A nanobody against a clostridial spore coat protein

The target was a spore coat protein from Clostridia, or possibly one domain of it. Target and binder were modelled together, so every structure and outcome described here is a prediction rather than a measurement.

Target sequence: MSQQLSQKDLLYLTDHLDIEKQQVQMFTESANQCSDPQCKRMFQDIANMHQRHFDTLSKHISSGRMMS

Starting nanobody: QVQLVESGGGLVQAGGSLRLSCAASGRTDDLQAMGWFRQAQGKEREFVATIRLSDGSTYYTNSVKGRFTISRDDATNTVYLQMNSLKPEDTAIYYCAASHLNILEQLRKEENYQYWGQGTQVTVSS

Predicted starting complex, target first:
Amino acid sequence: MSQQLSQKDLLYLTDHLDIEKQQVQMFTESANQCSDPQCKRMFQDIANMHQRHFDTLSKHISSGRMMS
Amino acid sequence: QVQLVESGGGLVQAGGSLRLSCAASGRTDDLQAMGWFRQAQGKEREFVATIRLSDGSTYYTNSVKGRFTISRDDATNTVYLQMNSLKPEDTAIYYCAASHLNILEQLRKEENYQYWGQGTQVTVSS
Repeated sequence: MSQQLSQKDLLYLTDHLDIEKQQVQMFTESANQCSDPQCKRMFQDIANMHQRHFDTLSKHISSGRMMS
Repeated sequence: QVQLVESGGGLVQAGGSLRLSCAASGRTDDLQAMGWFRQAQGKEREFVATIRLSDGSTYYTNSVKGRFTISRDDATNTVYLQMNSLKPEDTAIYYCAASHLNILEQLRKEENYQYWGQGTQVTVSS
């Protein structure tokens, strides 16, 4: 069941990787535009959350790509 | 408030080695990364290396890859920079820095670091 990724599932997961990467970049830029330290920290925390999502998806894709 | 204290700088001959230490104290619970920057006389401060505290992943500027190693000791909130095969071009003030950001490739930018040490001089003679 969780032993293999279909081509469709792999493409879908890869699309979500791209979305998470875009969110990381956007929120990192938002943090850098803030002068208020609490605003900056808030956007950094959000960017960190998306980075953790990216790492989770990447790990799952790597596990599903075991060589045949 | 986070305070960073560097140590280990000094004078060394080209080809030699030094190990820098940076101890973090204060409110360190939310720190996500620590790293090193350097500033040579008359130049802008530049990125050297960073380590993500959650998993130990590292990122280096190209000119130090293979010669410098960043590492950490979680028990003491201390980060080290092992500098081998030193060149006169490595002469600089080395600054420790800490960040709330966990994105390695963004941590080459000094604007993403909130806390900075006072710096330690490294001088490499030819």

Residues are numbered sequentially along each chain, not by an antibody scheme.

The 126-residue nanobody sat against a helical surface of the target, mainly through CDR3. In that loop, H100 lay against the target's R41, L101 against Q44, and I103 against V24, A47 and Q51. Both H100 and N102 made backbone hydrogen bonds to the target's N48, and N102 also leaned on N48 and Q51. Further along, E105 formed a salt bridge with K21, Q106 rested on T28, E111 and N112 hydrogen-bonded to N32, and Q114 hydrogen-bonded to Q44. Two other salt bridges joined D30 in CDR1 to the target's R41, and the binder's R52 in CDR2 to the target's D55.

Each round made substitutions in the parent, meaning the best design up to that point.

Round 1. E105D/E111Y changed two CDR3 glutamates, the first paired with the target's K21 and the second hydrogen-bonded to its N32. Against the target, the variant was predicted to perform on par with the parent, and it was not kept. The shorter D105 held no stable contact, while Y111 lay against N32 without the hydrogen bond. Either those two polar interactions mattered little or the ring made up for their loss.

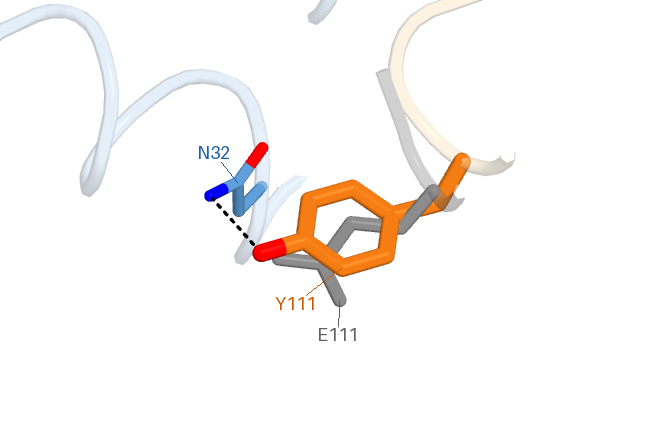
E111Y beside the target's N32, with the old side chain in gray, the new one in orange and the target's residue in blue. Only one of the repeated predictions is pictured each time, with dashes for its possible hydrogen bonds; the text goes by what most predictions agree on, which may be fewer bonds.

Round 2. I103Y put an aromatic ring where isoleucine had nestled against the target's V24, A47 and Q51. The binder's predicted grip loosened, and the parent stayed. Y103 could not be placed reliably, so its contacts are unknown, but tyrosine may have been too large for this spot.

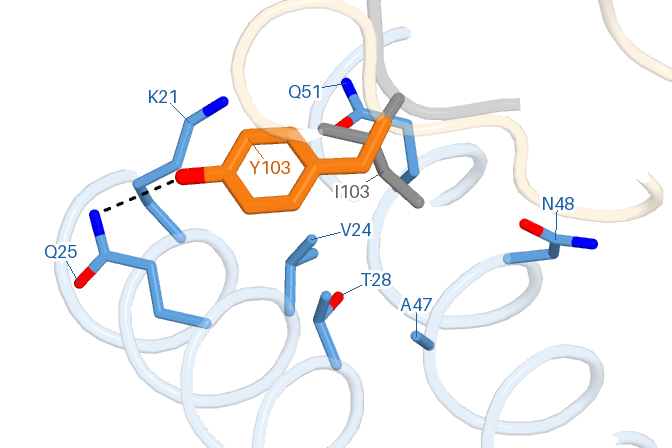
I103Y with the target's K21, V24, Q25, T28, A47, N48 and Q51.

Round 3. N102S shortened a CDR3 residue that leaned on the target's N48 and Q51. The prediction was no gain and no loss, so N102 remained. Serine preserved the backbone bond to N48 and added another hydrogen bond to it, but gave up the packing. In this parent, the exchange appeared to be even.

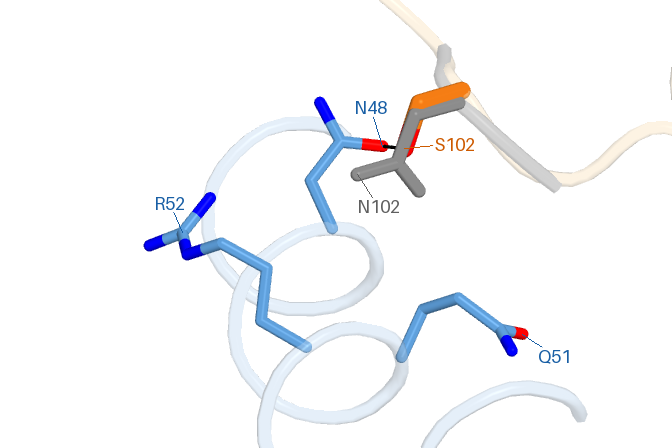
N102S with the target's N48, Q51 and R52.

Round 4. Q32E/Q114D made two glutamines acidic. The binder's Q32, in CDR1, only grazed the target's N48, while Q114 hydrogen-bonded to Q44. Relative to the parent, the variant was predicted to bind better, and it became the new parent. E32 still only grazed N48 and D114 retained the Q44 bond, while the binder's Q106 and E111 stopped packing against T28 and N32. These contacts do not explain the gain. Added negative charge may have suited the target's K40 and R41, but neither substitution can be credited alone.

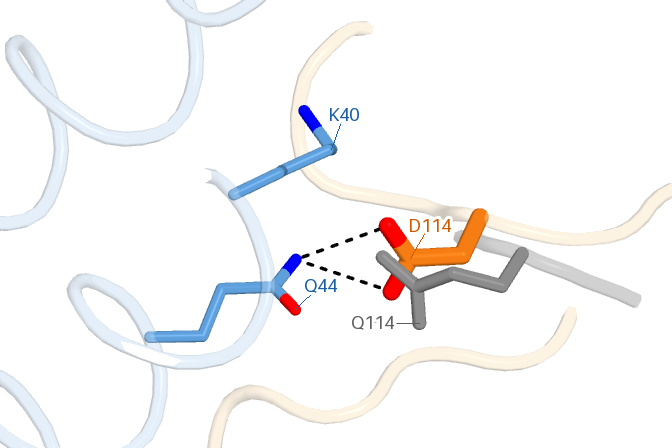
Q114D with the target's K40 and Q44.

Round 5. E111Y was tried by itself, at a glutamate that now only brushed the target's N32. The change was computed to be neutral for binding and was set aside. Tyrosine restored packing against N32, so the lack of benefit suggests that this contact was worth little.

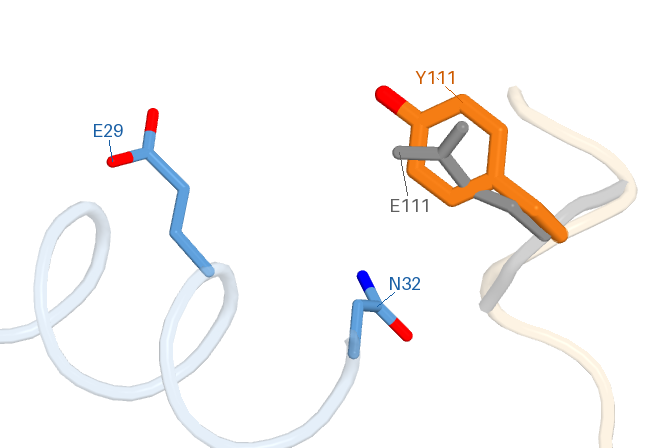
E111Y with the target's E29 and N32.

Round 6. L101H replaced the CDR3 leucine that lay against the target's Q44. Predicted affinity fell sharply, and L101 stayed. The model gave no dependable placement for histidine. A flat, polar ring was probably a poor replacement for leucine's nonpolar side chain.

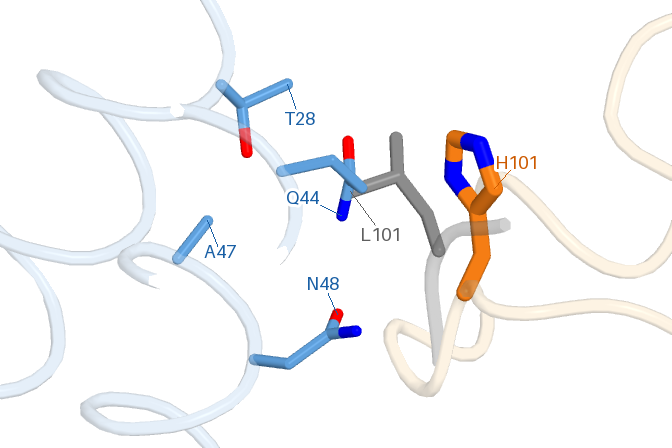
L101H with the target's T28, Q44, A47 and N48.

Round 7. D114P put proline in place of the aspartate hydrogen-bonded to the target's Q44. The variant was predicted to perform far worse than the parent and was discarded. Its pose was uncertain. Proline has no charge or polar side chain and restricts the backbone, so it may have both removed the bond and distorted the end of CDR3.

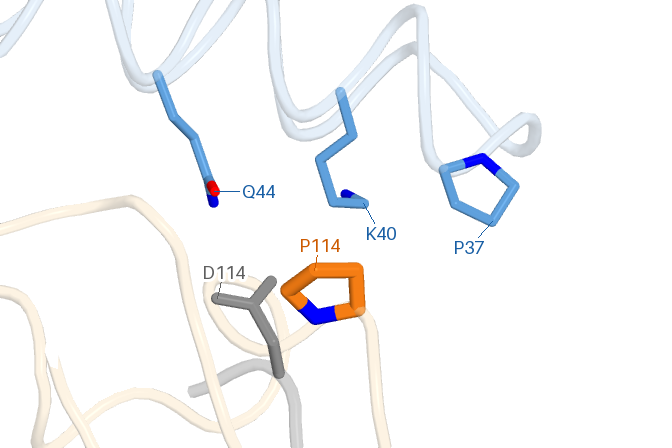
D114P with the target's P37, K40 and Q44.

Round 8. D30W/L101Y placed aromatics at the CDR1 aspartate paired with the target's R41 and at the leucine against Q44. The modelled grip on the target loosened greatly, and the parent stood. Neither new residue could be positioned with confidence. Tryptophan cannot form the salt bridge, and tyrosine put another ring at 101, so either could have been responsible.

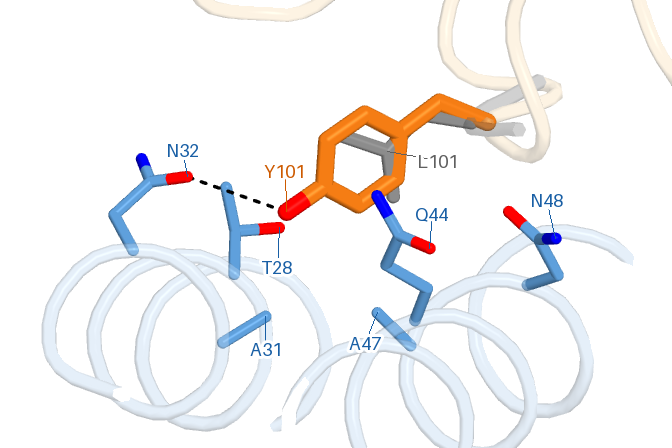
L101Y with the target's T28, A31, N32, Q44, A47 and N48.

Round 9. N102D gave a negative charge to the residue resting on the target's N48 and Q51, with little change in shape. This variant was dropped, as it was expected to bind worse. D102 kept the backbone bond and packing with N48 but lost Q51, and it formed no salt bridge with the target's nearby R52. A charge held at an interface without a partner can be costly, which may have added to the lost contact.

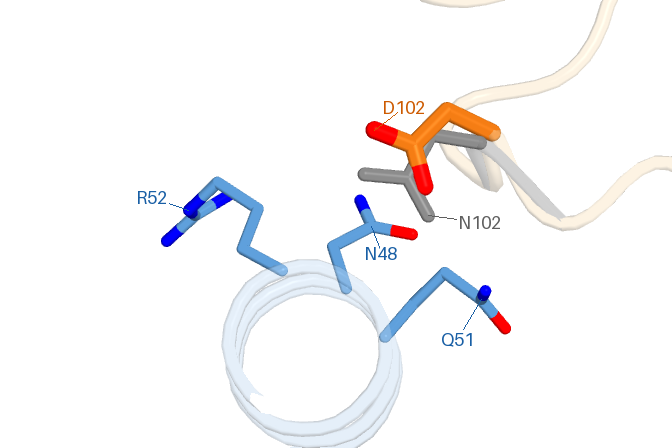
N102D with the target's N48, Q51 and R52.

Round 10. N102S returned, now in the Q32E/Q114D parent, where asparagine still leaned on the target's N48 and Q51. Relative to this parent, the variant was predicted to bind worse, and it was not kept. Serine again traded packing for an extra hydrogen bond to N48, and the binder's I103 also came to touch N48. The contacts do not show why the outcome differed from round 3, a reminder that a substitution's effect can depend on its background.

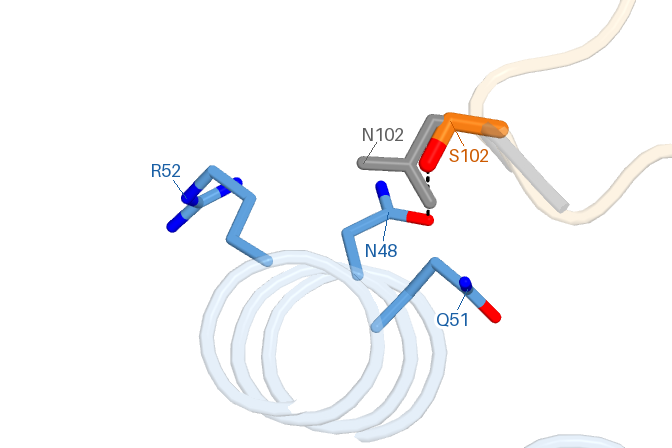
N102S with the target's N48, Q51 and R52.

Round 11. L101I/I103V made conservative changes to the leucine against the target's Q44 and the isoleucine against V24, A47 and Q51. Together they hurt predicted binding and were discarded. I101 still met Q44 and the binder's Q106 regained T28, but V103 reached only V24. Losing A47 and Q51 may have mattered, though the altered branching at 101 could also have been at fault.

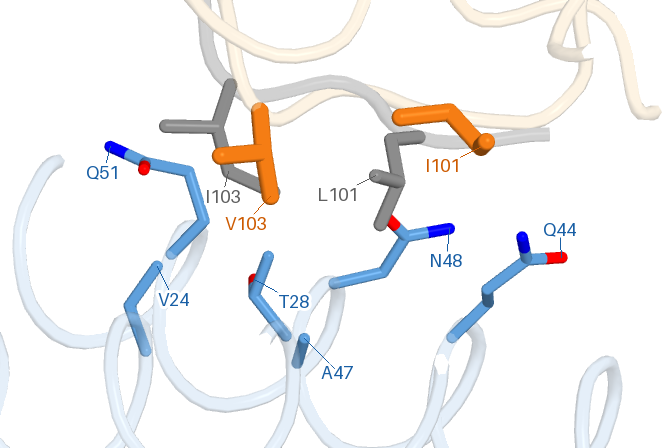
L101I/I103V with the target's V24, T28, Q44, A47, N48 and Q51.

Round 12. I103T brought a smaller, hydroxyl-bearing side chain to the isoleucine's site against the target's V24, A47 and Q51. Predicted affinity went up, and this variant became the parent. T103 touched the same three residues with no new hydrogen bond, so the contacts alone do not account for the gain. Threonine is about the size of valine, which hints that polarity beside Q51 mattered as well as size.

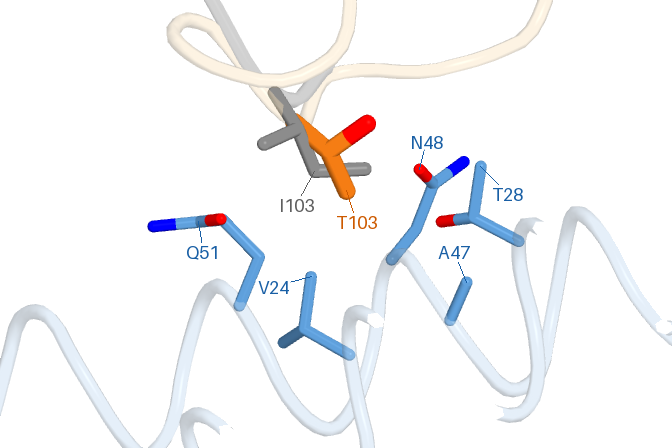
I103T with the target's V24, T28, A47, N48 and Q51.

Round 13. N102I/D114S changed the asparagine on the target's N48 and Q51 and the aspartate bonded to Q44. The variant was predicted to perform on par with the parent, which was retained. I102 kept asparagine's contacts and also reached the target's R52, while the binder's T103 gained a hydrogen bond to Q51. However, S114 hardly met Q44, and the binder's own R52 lost its salt bridge to D55. Gains and losses may have cancelled.

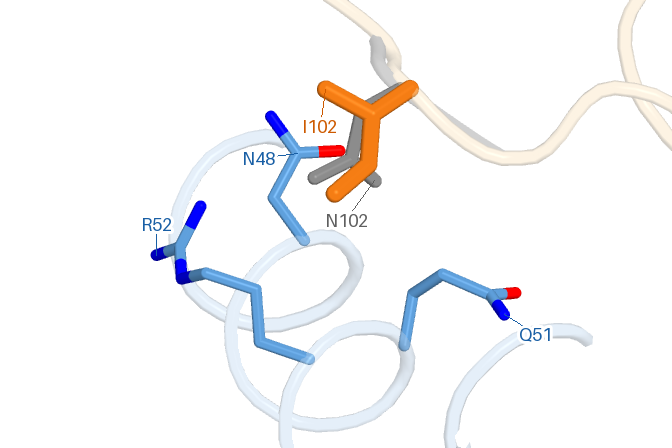
N102I with the target's N48, Q51 and R52.

Round 14. D114W put the largest side chain in place of the aspartate bonded to the target's Q44. The binder's predicted hold weakened severely, and D114 stayed. Tryptophan lay against K40 and Q44, but the hydrogen bond and negative charge were gone. Since serine had been tolerated in round 13, albeit alongside N102I, bulk was probably part of the problem.

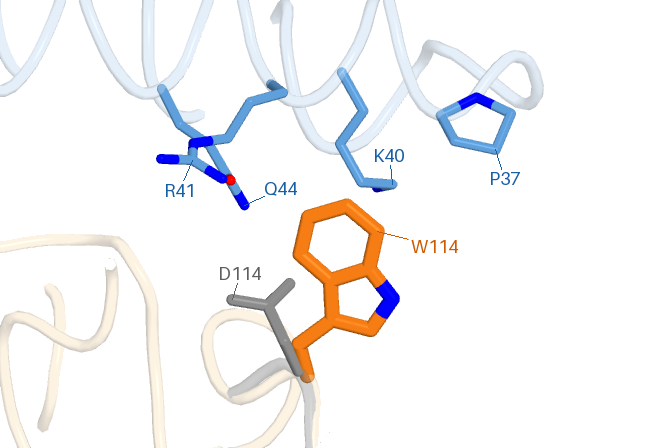
D114W with the target's P37, K40, R41 and Q44.

Round 15. H100Y enlarged the CDR3 ring that lay against the target's R41. The model indicated neither gain nor loss, so histidine remained. Y100 kept the R41 contact and the backbone bond to N48, and also touched Q44. Either ring seemed able to do the job.

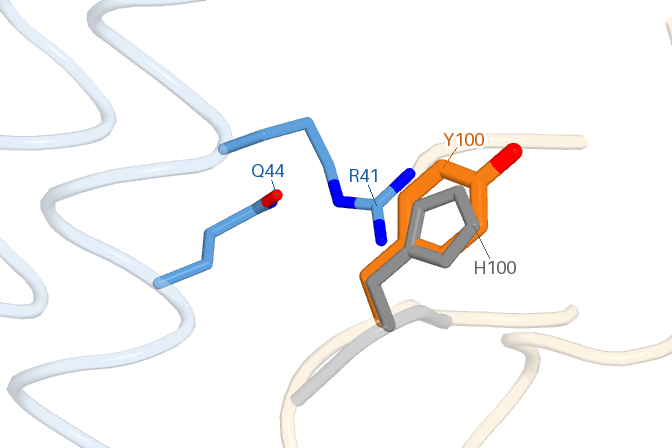
H100Y with the target's R41 and Q44.

Round 16. D30L exchanged the CDR1 aspartate paired with the target's R41 for a nonpolar residue. The variant was predicted to bind worse than the parent and was rejected. Leucine lost the salt bridge and only skimmed R41. Because this substitution came alone, it was the clearest evidence that the charge pair contributed.

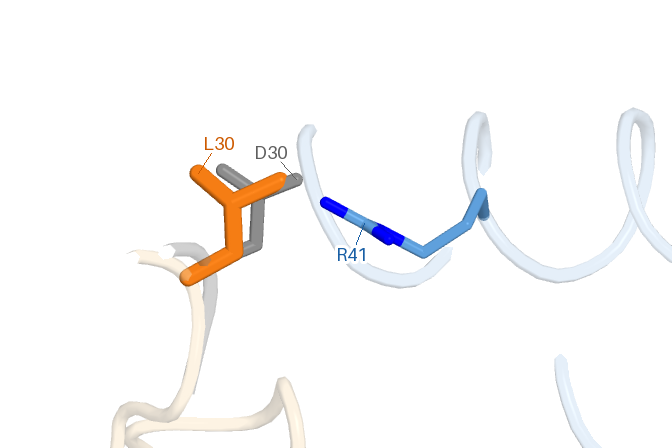
D30L with the target's R41.

Round 17. Q106H replaced a CDR3 glutamine that, in this parent's model, again rested on the target's T28. The change was neutral for predicted binding and was not carried forward. H106 stayed against T28 and added a hydrogen bond to Q25. Such bonds can yield little when water serves equally well as a partner.

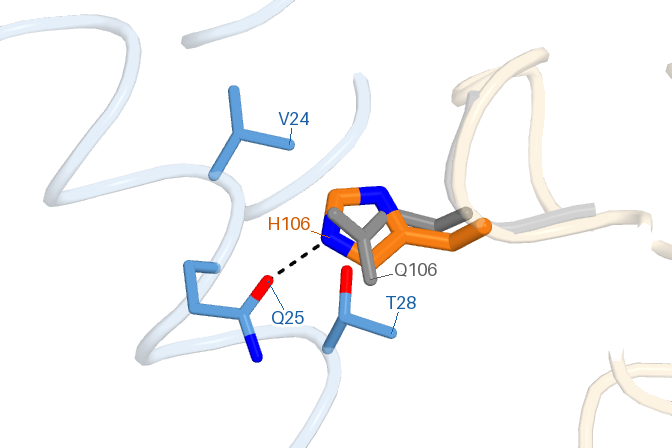
Q106H with the target's V24, Q25 and T28.

Round 18. T103S removed a methyl group from the threonine lying against the target's V24, A47 and Q51. Predicted affinity rose, and the variant became the parent. S103 gave up V24 and A47 but stayed against Q51 and hydrogen-bonded to it. The smaller side chain may have let the hydroxyl find a better angle, and nonpolar packing here appeared dispensable.

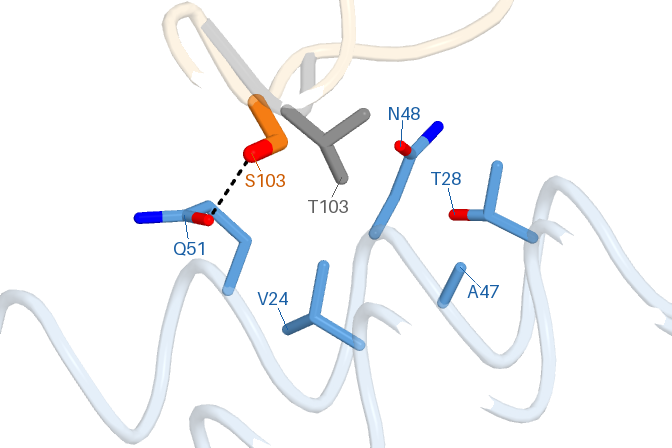
T103S with the target's V24, T28, A47, N48 and Q51.

The best design overall came from round 18 and carried Q32E/I103S/Q114D. It was predicted to bind far better than the starting nanobody, although confidence in its modelled interface was only moderate.

Final nanobody: QVQLVESGGGLVQAGGSLRLSCAASGRTDDLEAMGWFRQAQGKEREFVATIRLSDGSTYYTNSVKGRFTISRDDATNTVYLQMNSLKPEDTAIYYCAASHLNSLEQLRKEENYDYWGQGTQVTVSS

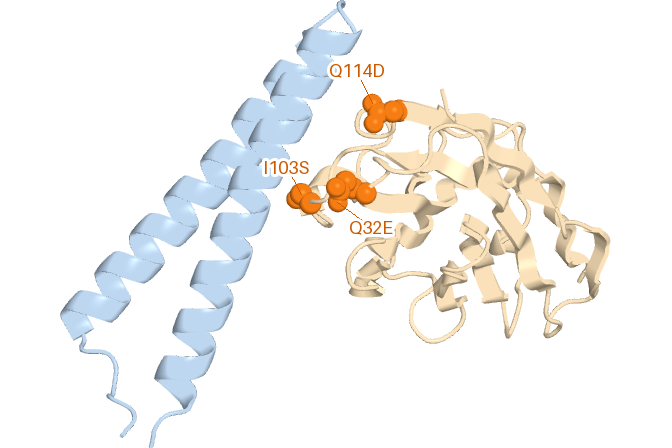
The whole final complex, with the target in pale blue, the binder in pale orange and the side chains that differ from the start as orange spheres.

Taken together, the predictions favored a binder that laid CDR3 residues 100 to 103 along the target's R41, Q44, N48 and Q51, with backbone bonds to N48. Position 100 accepted histidine or tyrosine, 101 did best as leucine, and 102 was safest as asparagine. At 103, the models preferred a small hydroxyl side chain facing Q51, serine above threonine. They also favored aspartate at 30 to pair with R41, and aspartate at 114 to bond with Q44, although the latter's gain came together with Q32E. Extra contacts from binder positions 106 and 111 brought no predicted benefit. The changes to avoid were rings at 101 or 103, a negative charge at 102, proline or tryptophan at 114, and loss of the acid at 30.